The surface that the binder covered on Ribonuclease P protein component 4, from a Candidatus Helarchaeota archaeon, was helical. It combined exposed hydrophobic side chains with polar and charged ones, many of them lysines and arginines. The binder was a helical miniprotein of 85 residues. All structures and binding effects described here came from computation, and none was measured.

Target sequence: MANRIIKRKKFIKKIASEQIIVLFEQAKQIFKEDPGKSQRYTDMARAISKKCKARIPGQYKIQICRHCKSYLMPGKNCRIRIRSNKKRHMTITCFNCKKSTRYYY

Starting binder sequence: GFEEVIEEFKEAAEAFIEGSKDAVEAFAEVIKKVLDLILKDDSESYIKAFTKAITDVRKEAVKNGKDDSALKSLQATFDTMAKNQ

A model of the two together, with the target as the first chain:
């Protein structure tokens, strides 16, 4: 019984993760035509991630403003800067909320 | 009900294969409903039913000359889950 529940949660997370990827890829494709739909797809991906405890892959996490949750398209509504002071990192500034998030890579 | 979710899933999956702009949202919503049902403790019949539904949608798409590749990964996951029940 416990093994069956654990395996089932694993498959649920896999399905959720696949759908999260679909939603982010579609958010990217539709952004120029309908940024409102792009935002809705992003919001849905976040909801699925939360519900199923499925992590959003790092490459897509950086496409969401951590402060206001706007879908971010570089050169359109956000700016990316690379810095290598002590540790190499990327700073993304959201033009919607004017706040910045730092990512180490 | 379960039967209504199955039918809703098939309709959304068909639209998703066809690439309709509104289908992405509808498909994501129905996937959330499917995952909620599978989280329940009585899921063996649900898993088998959804697996069959995916197969039926893909079969009909191929019969009509449409590309079924959008459901390939989902099919594989459900097939594995059905085997591991």
């Amino acid at each position: 019984m416990a093994n069956r529940i654990i395996k089932r949660k694993k498959f649920i997370k896999k399905i959720a993760s696949e759908q999260i990827i679909v939603l982010f890829e579609q958010a990217k494709q539709i952004f120029k035509e309908d940024p409102g739909k792009s935002q809705r797809y992003t919001d849905m991906a976040r909801a699925i991630s939360k519900k199923c405890k499925a992590r959003i892959p790092g490459q897509y996490k950086i496409q969401i403003c951590r402060h206001c949750k706007s879908y971010l398209m570089p050169g359109k509504n956000c700016r990316i800067r690379i810095r290598s002071n002590k540790k190499r990192h990327m700073t993304i500034t959201c033009f919607n909320c004017k706040k910045s998030t730092r990512y180490y890579y | 009900g379960f039967e209504e979710v199955i039918e809703e899933f098939k309709e959304a999956a068909e639209a998703f294969i066809e690439g309709s702009k509104d289908a992405v949202e509808a498909f994501a919503e129905v996937i959330k409903k499917v995952l909620d049902l599978i989280l329940k403790d009585d899921s063996e019949s649900y898993i088998k039913a959804f697996t069959k539904a995916i197969t039926d949608v893909r079969k009909e798409a191929v019969k009509n000359g449409k590309d079924d590749s959008a459901l390939k990964s989902l099919q594989a996951t459900f097939d594995t889950m059905a085997k591991n029940q």

The binder lay against the target mainly through its second and fourth helices. In each round, a script made one or more substitutions in the running best, initially the starting binder, and the variant was compared with it.

Round 1 changed glutamate 29 to asparagine in the binder's second helix, where the glutamate had rested against target Met44. The variant was a better predicted binder and became the running best. Asn29 only grazed Met44, while binder Ile38 lost contact with target Arg8 and binder Thr77 lost its hydrogen bond to target Glu18. These contact changes did not explain the gain.

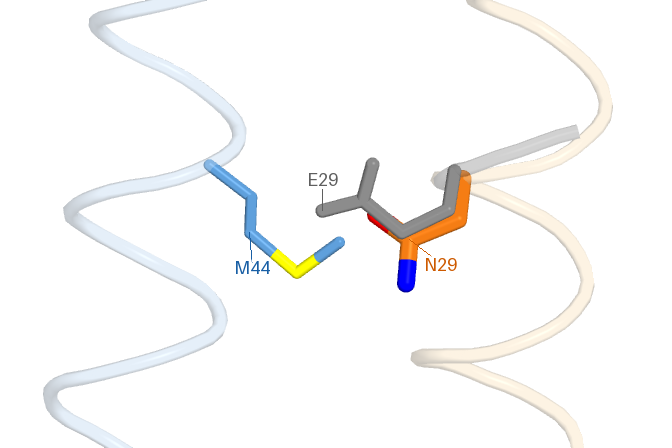
Glutamate 29 to asparagine beside target Met44, with the old side chain gray, the new one orange and target residues blue, as in all close-ups. Dashes in these pictures mark polar contacts in a single prediction; a bond that most other predictions lack is treated as absent in the text.

Round 2 combined aspartate 22 to glutamine, aspartate 36 to arginine and leucine 39 to aspartate, all in the second helix. The aspartates had formed salt bridges with target Lys37 and Lys51, respectively, and the leucine had touched target Lys9 and Ile12. Computed binding went down sharply, and no reliable pose emerged. Removing charge pairs and putting a charge against Ile12 were both plausible causes, but could not be separated.

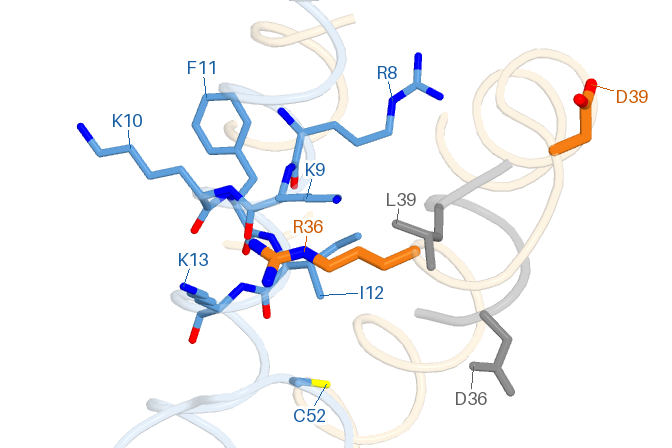
Leucine 39 to aspartate and aspartate 36 to arginine, overlaid on the earlier pose, with target Arg8 through Lys13 and Cys52.

In round 3, the substitution was leucine 35 to tyrosine. This second-helix leucine had nestled against target Ile12, Ile15 and Ala16. The variant was a far poorer predicted binder and could not be placed with confidence. The hydrophobic patch probably fitted leucine too closely to accept a long, rigid ring bearing a hydroxyl.

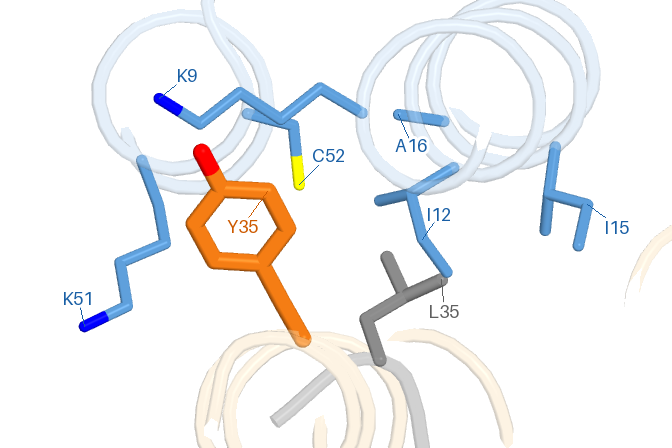
Leucine 35 to tyrosine among target Lys9, Ile12, Ile15, Ala16, Lys51 and Cys52.

Round 4 brought valine 24 to aspartate, leucine 35 to methionine and methionine 81 to alanine. Val24 had lain against target Gln26 and Tyr41, Leu35 on the same hydrophobic patch, and Met81, in the fourth helix, against target Phe11. The modelled interaction got much weaker, leaving the pose uncertain. Nonpolar packing may have suffered at several sites, so methionine at 35 could not be judged separately.

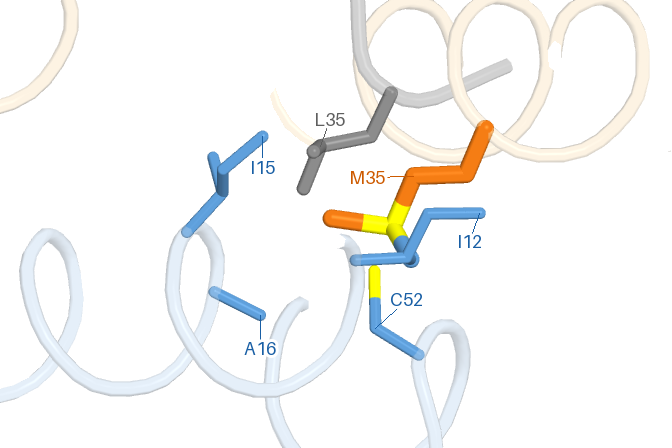
Leucine 35 to methionine with target Ile12, Ile15, Ala16 and Cys52.

Round 5 tried alanine 82 to glutamate, at a fourth-helix position without lasting target contact. Computed binding stayed about level, and the substitution was not kept. The glutamate found no steady partner either, suggesting that a charge helped little unless it could reach the target.

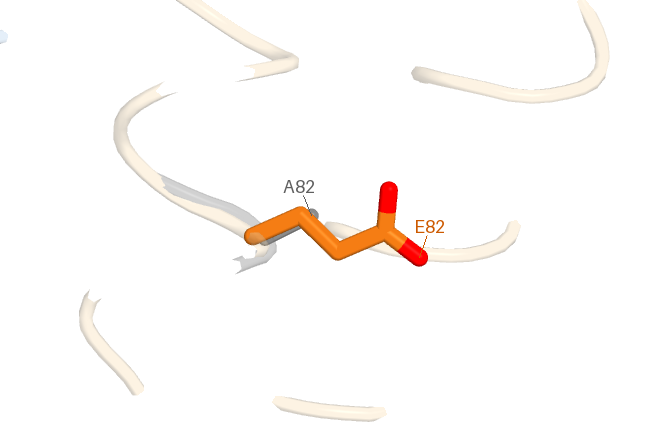
Alanine 82 to glutamate, with no target residue near enough to draw.

Round 6 changed glutamate 25 to arginine. From the second helix, the glutamate had paired with target Arg40 and leaned on target Met44. This was predicted to impair binding severely. The binder adopted a different pose, in which Arg25 had no stable contact. The reversal had probably replaced attraction to Arg40 with repulsion.

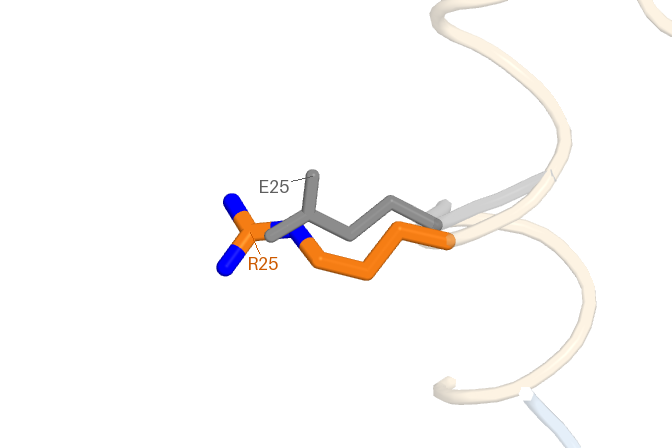
Glutamate 25 to arginine, with the old binder overlaid on the new pose and no target residue near enough to draw.

In round 7 came phenylalanine 27 to threonine, where the second-helix ring had packed against target Gln19. The variant was expected to be a much weaker binder. Threonine scarcely reached Gln19. A broad ring can cover a glutamine side chain, which the small threonine presumably could not do.

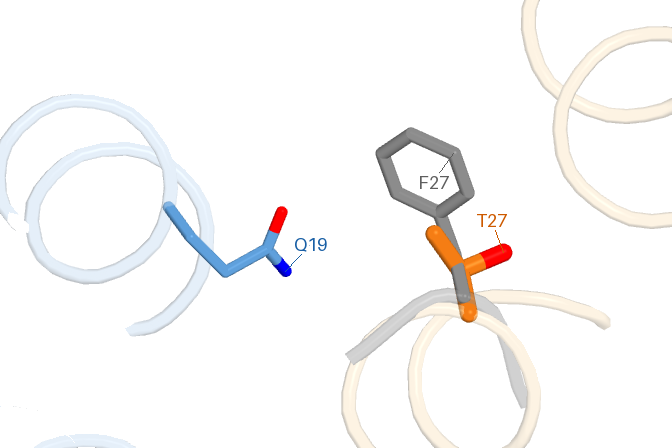
Phenylalanine 27 to threonine beside target Gln19.

Round 8 joined glutamate 25 to asparagine, isoleucine 31 to phenylalanine and leucine 35 to asparagine along the second helix. The original residues had met the target at Arg40 and Met44, at Gln19, and at the Ile12 patch, respectively. Computed binding fell steeply, with no dependable pose. A lost charge, added bulk and an amide on a hydrophobic surface could each have contributed.

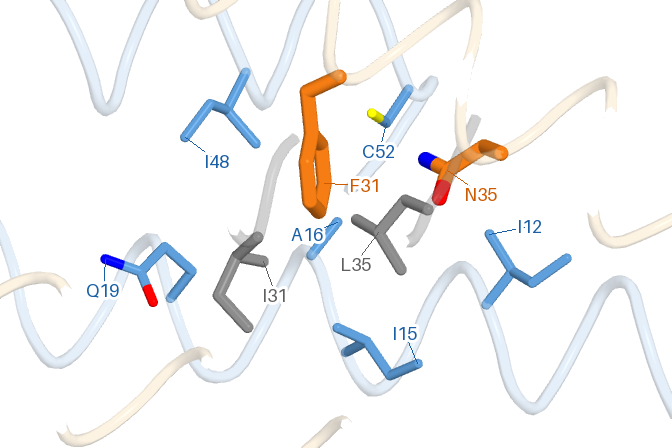
Leucine 35 to asparagine and isoleucine 31 to phenylalanine with target Ile12, Ile15, Ala16, Gln19, Ile48 and Cys52.

Round 9 made isoleucine 38 to leucine and lysine 40 to glutamate in the second helix, plus asparagine 84 to histidine in the fourth. Ile38 had touched target Ile12, the Lys40 backbone had hydrogen-bonded to target Arg8, and Asn84 had brushed target Phe11. The modelled interaction got stronger, and all three substitutions entered the running best. Leu38 still lay on Ile12, Glu40 had no steady contact, and His84 grazed target Lys7. A more negative binder may have suited this basic region, although no substitution could be credited alone.

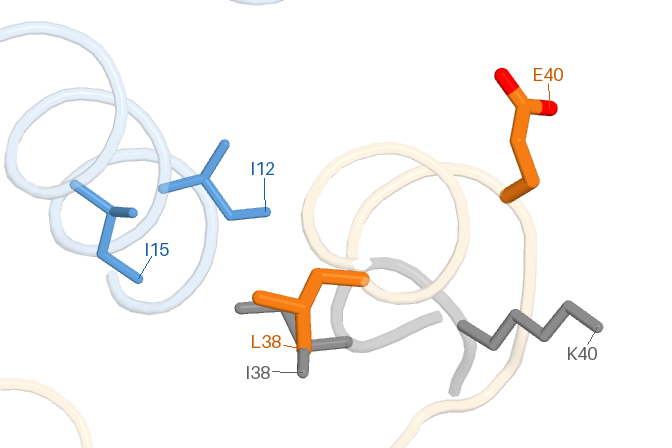
Isoleucine 38 to leucine and lysine 40 to glutamate, with target Ile12 and Ile15.

Round 10 changed alanine 28 to glycine, where the second-helix methyl group had sat against target Leu23 and Met44. The result was a far poorer predicted binder. Glycine barely met Met44, and binder Phe16, Glu25 and Phe27 lost their packing against target Val22, Met44 and Gln19, respectively. The methyl group had probably filled a small space that seated its neighbors, and glycine may also have loosened the helix.

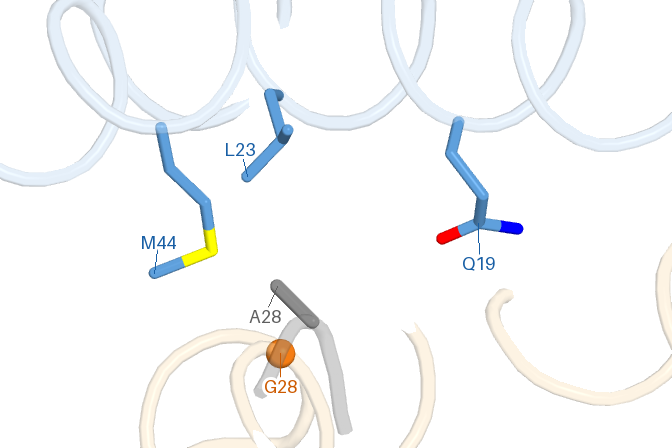
Alanine 28 to glycine with target Gln19, Leu23 and Met44.

Round 11 took asparagine 64 to glutamine, at a third-helix position with no regular target contact. The modelled interaction was essentially unchanged, and the running best stood. Glutamine also stayed clear of the target, which probably explained the indifference.

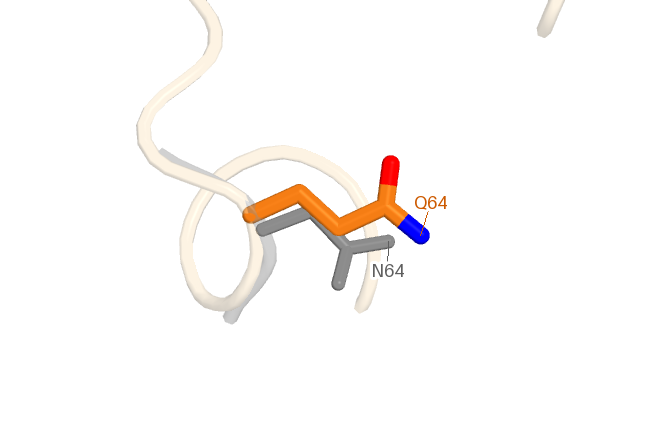
Asparagine 64 to glutamine, with no target residue within drawing range.

Round 12 combined glutamate 25 to alanine, isoleucine 31 to alanine and threonine 77 to isoleucine. Glu25 had engaged target Arg40 and Met44, Ile31 target Gln19, and Thr77, in the fourth helix, target Phe11 and Ile15. The variant was expected to be a far weaker binder, and its placement was unreliable. Shortening two contacting side chains was a plausible cause, but the effect of Ile77 remained unknown.

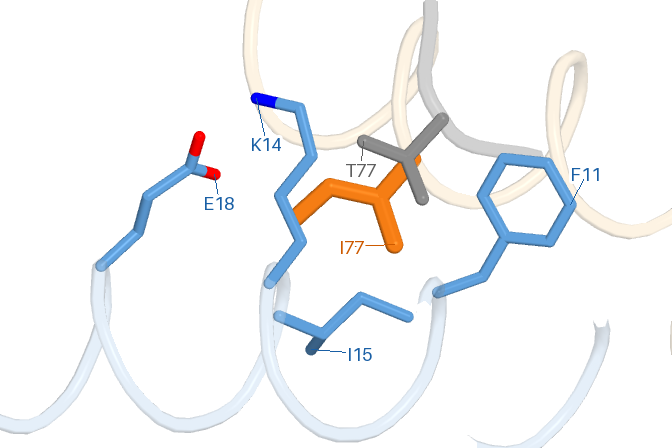
Threonine 77 to isoleucine, overlaid on the earlier pose, with target Phe11, Lys14, Ile15 and Glu18.

Round 13 tested phenylalanine 27 to leucine, at the ring that covered target Gln19. Computed binding went down, though less than with threonine. Leucine made only glancing contact with Gln19, while binder Glu25 gained packing against target Arg40. Together, the two variants suggested that side-chain size mattered here, with leucine only partly replacing the ring.

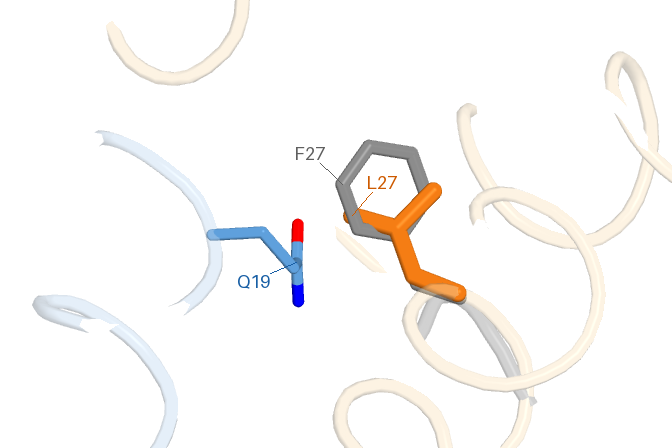
Phenylalanine 27 to leucine beside target Gln19.

Round 14 made alanine 13 to serine, isoleucine 17 to valine and alanine 28 to glycine. The first two positions, in the first helix, had no steady target contact, whereas Ala28 had touched target Leu23 and Met44. The set was predicted to impair binding greatly and gave no trustworthy pose. Given round 10, the glycine was probably enough to account for a large loss.

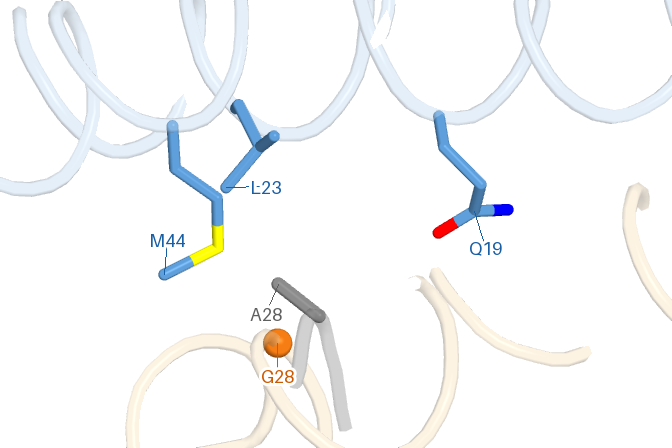
Alanine 28 to glycine in the combined variant, with target Gln19, Leu23 and Met44.

Round 15 introduced lysine 32 to methionine in the second helix, with serine 73 to threonine and glutamine 75 to glutamate in the fourth. Lys32 had lain on target Ile48, Ser73 had hydrogen-bonded to target Glu18, and Gln75 had lacked a steady partner. Computed binding held about even, and none was retained. Met32 kept the Ile48 contact, Thr73 packed against Glu18 instead of hydrogen-bonding, and Glu75 remained free. Binder Glu25 gained packing on target Arg40, and the Leu38 backbone a hydrogen bond to target Arg8. Methionine probably stood in for lysine's hydrocarbon stem, though opposing effects could have cancelled.

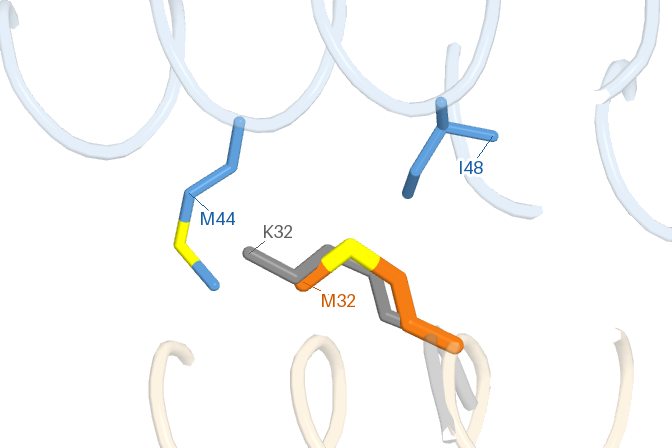
Lysine 32 to methionine with target Met44 and Ile48.

Round 16 changed histidine 84 to aspartate, near the end of the fourth helix, where histidine had grazed target Lys7. The variant was a comparable predicted binder and was not adopted. Aspartate only brushed target Arg4, Lys7 and Phe11, apparently too loosely for its charge to matter.

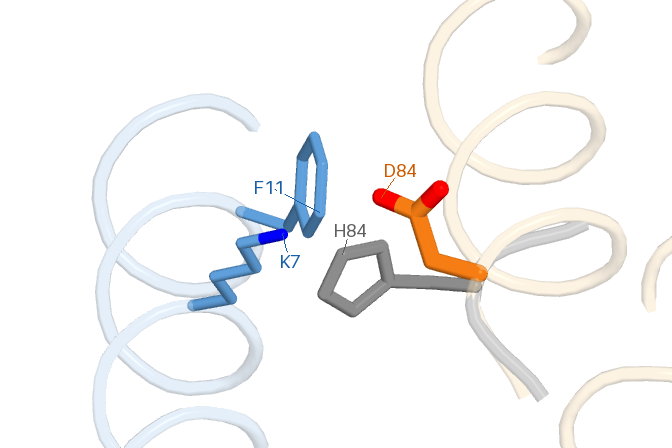
Histidine 84 to aspartate near target Lys7 and Phe11.

Round 17 combined aspartate 22 to tryptophan, asparagine 29 to methionine and isoleucine 31 to serine in the second helix. Asp22 had paired with target Lys37, Asn29 had by then settled against target Met44, and Ile31 had touched target Gln19. The modelled interaction got far weaker, with no convincing pose. Losing the salt bridge or the isoleucine's packing might have been responsible, but neither was tested alone.

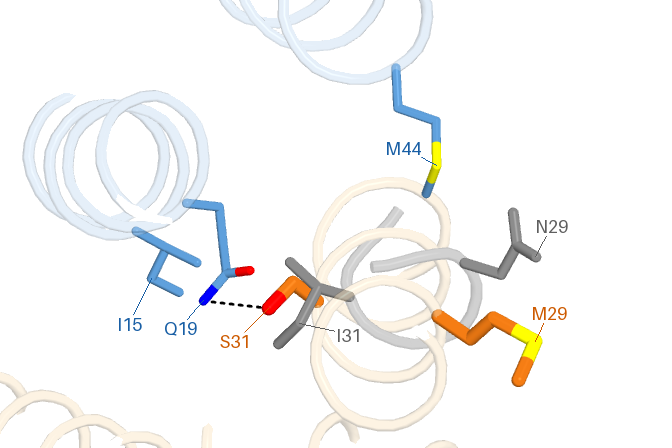
Isoleucine 31 to serine and asparagine 29 to methionine with target Ile15, Gln19 and Met44.

Round 18 made lysine 21 to glutamate and alanine 28 to phenylalanine in the second helix, and glutamate 44 to aspartate in the third. Lys21 had paired with target Glu33, Ala28 had touched target Leu23 and Met44, and Glu44 had skimmed target Arg4 and Arg8. The variant was expected to be a weaker binder. Glu21 paired with target Lys37, Asp44 formed salt bridges with Arg4 and Arg8, and Phe28 extended its reach to target Gln19 and Val22. Binder Glu25 gained packing on target Arg40 and Tyr41, and binder Thr77 regained its hydrogen bond to target Glu18. However, binder Glu25, Phe27 and Leu35 lost their packing on target Met44, Gln19 and Ile12, respectively. The ring may have displaced its neighbors, although its effect was not isolated.

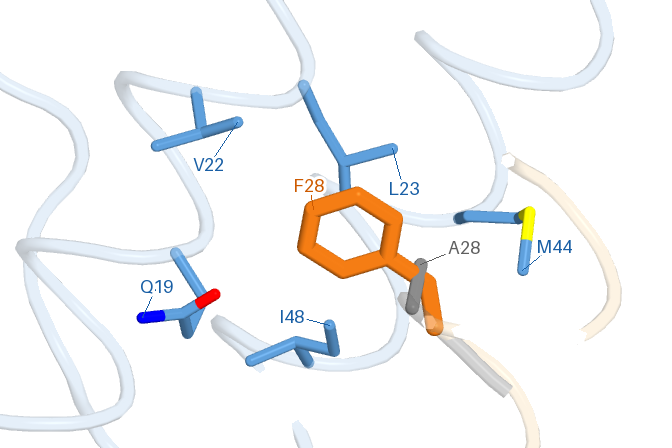
Alanine 28 to phenylalanine among target Gln19, Val22, Leu23, Met44 and Ile48.

The best design overall was the one from round 9, carrying glutamate 29 to asparagine, isoleucine 38 to leucine, lysine 40 to glutamate and asparagine 84 to histidine. It was a better predicted binder than the start, with a confidently modelled interface.

Final binder sequence: GFEEVIEEFKEAAEAFIEGSKDAVEAFANVIKKVLDLLLEDDSESYIKAFTKAITDVRKEAVKNGKDDSALKSLQATFDTMAKHQ

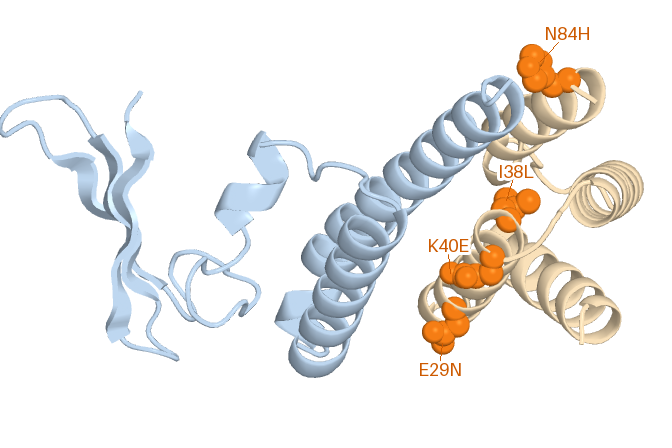
The whole final complex, with the target pale blue, the binder pale orange and side chains that differ from the start as orange spheres.

For this target, the predictions favored a closely fitted second helix. Single substitutions supported an acidic side chain at binder position 25 facing target Arg40, an aromatic ring at 27 over target Gln19, a small alanine at 28 against target Leu23 and Met44, and leucine at 35 on target Ile12, Ile15 and Ala16. Asparagine was preferred to glutamate at 29, for unclear reasons.

With less direct evidence, the predictions favored keeping binder Asp22 and Asp36 opposite target Lys37 and Lys51, and nonpolar side chains at binder positions 24, 31, 39 and 81. Leu38, Glu40 and His84 were favored as a group, while the substitutions tried alone at 64, 82 and 84 made little difference. The changes to avoid were a positive charge at 25, a smaller side chain at 27, glycine and possibly a bulky ring at 28, and tyrosine at 35.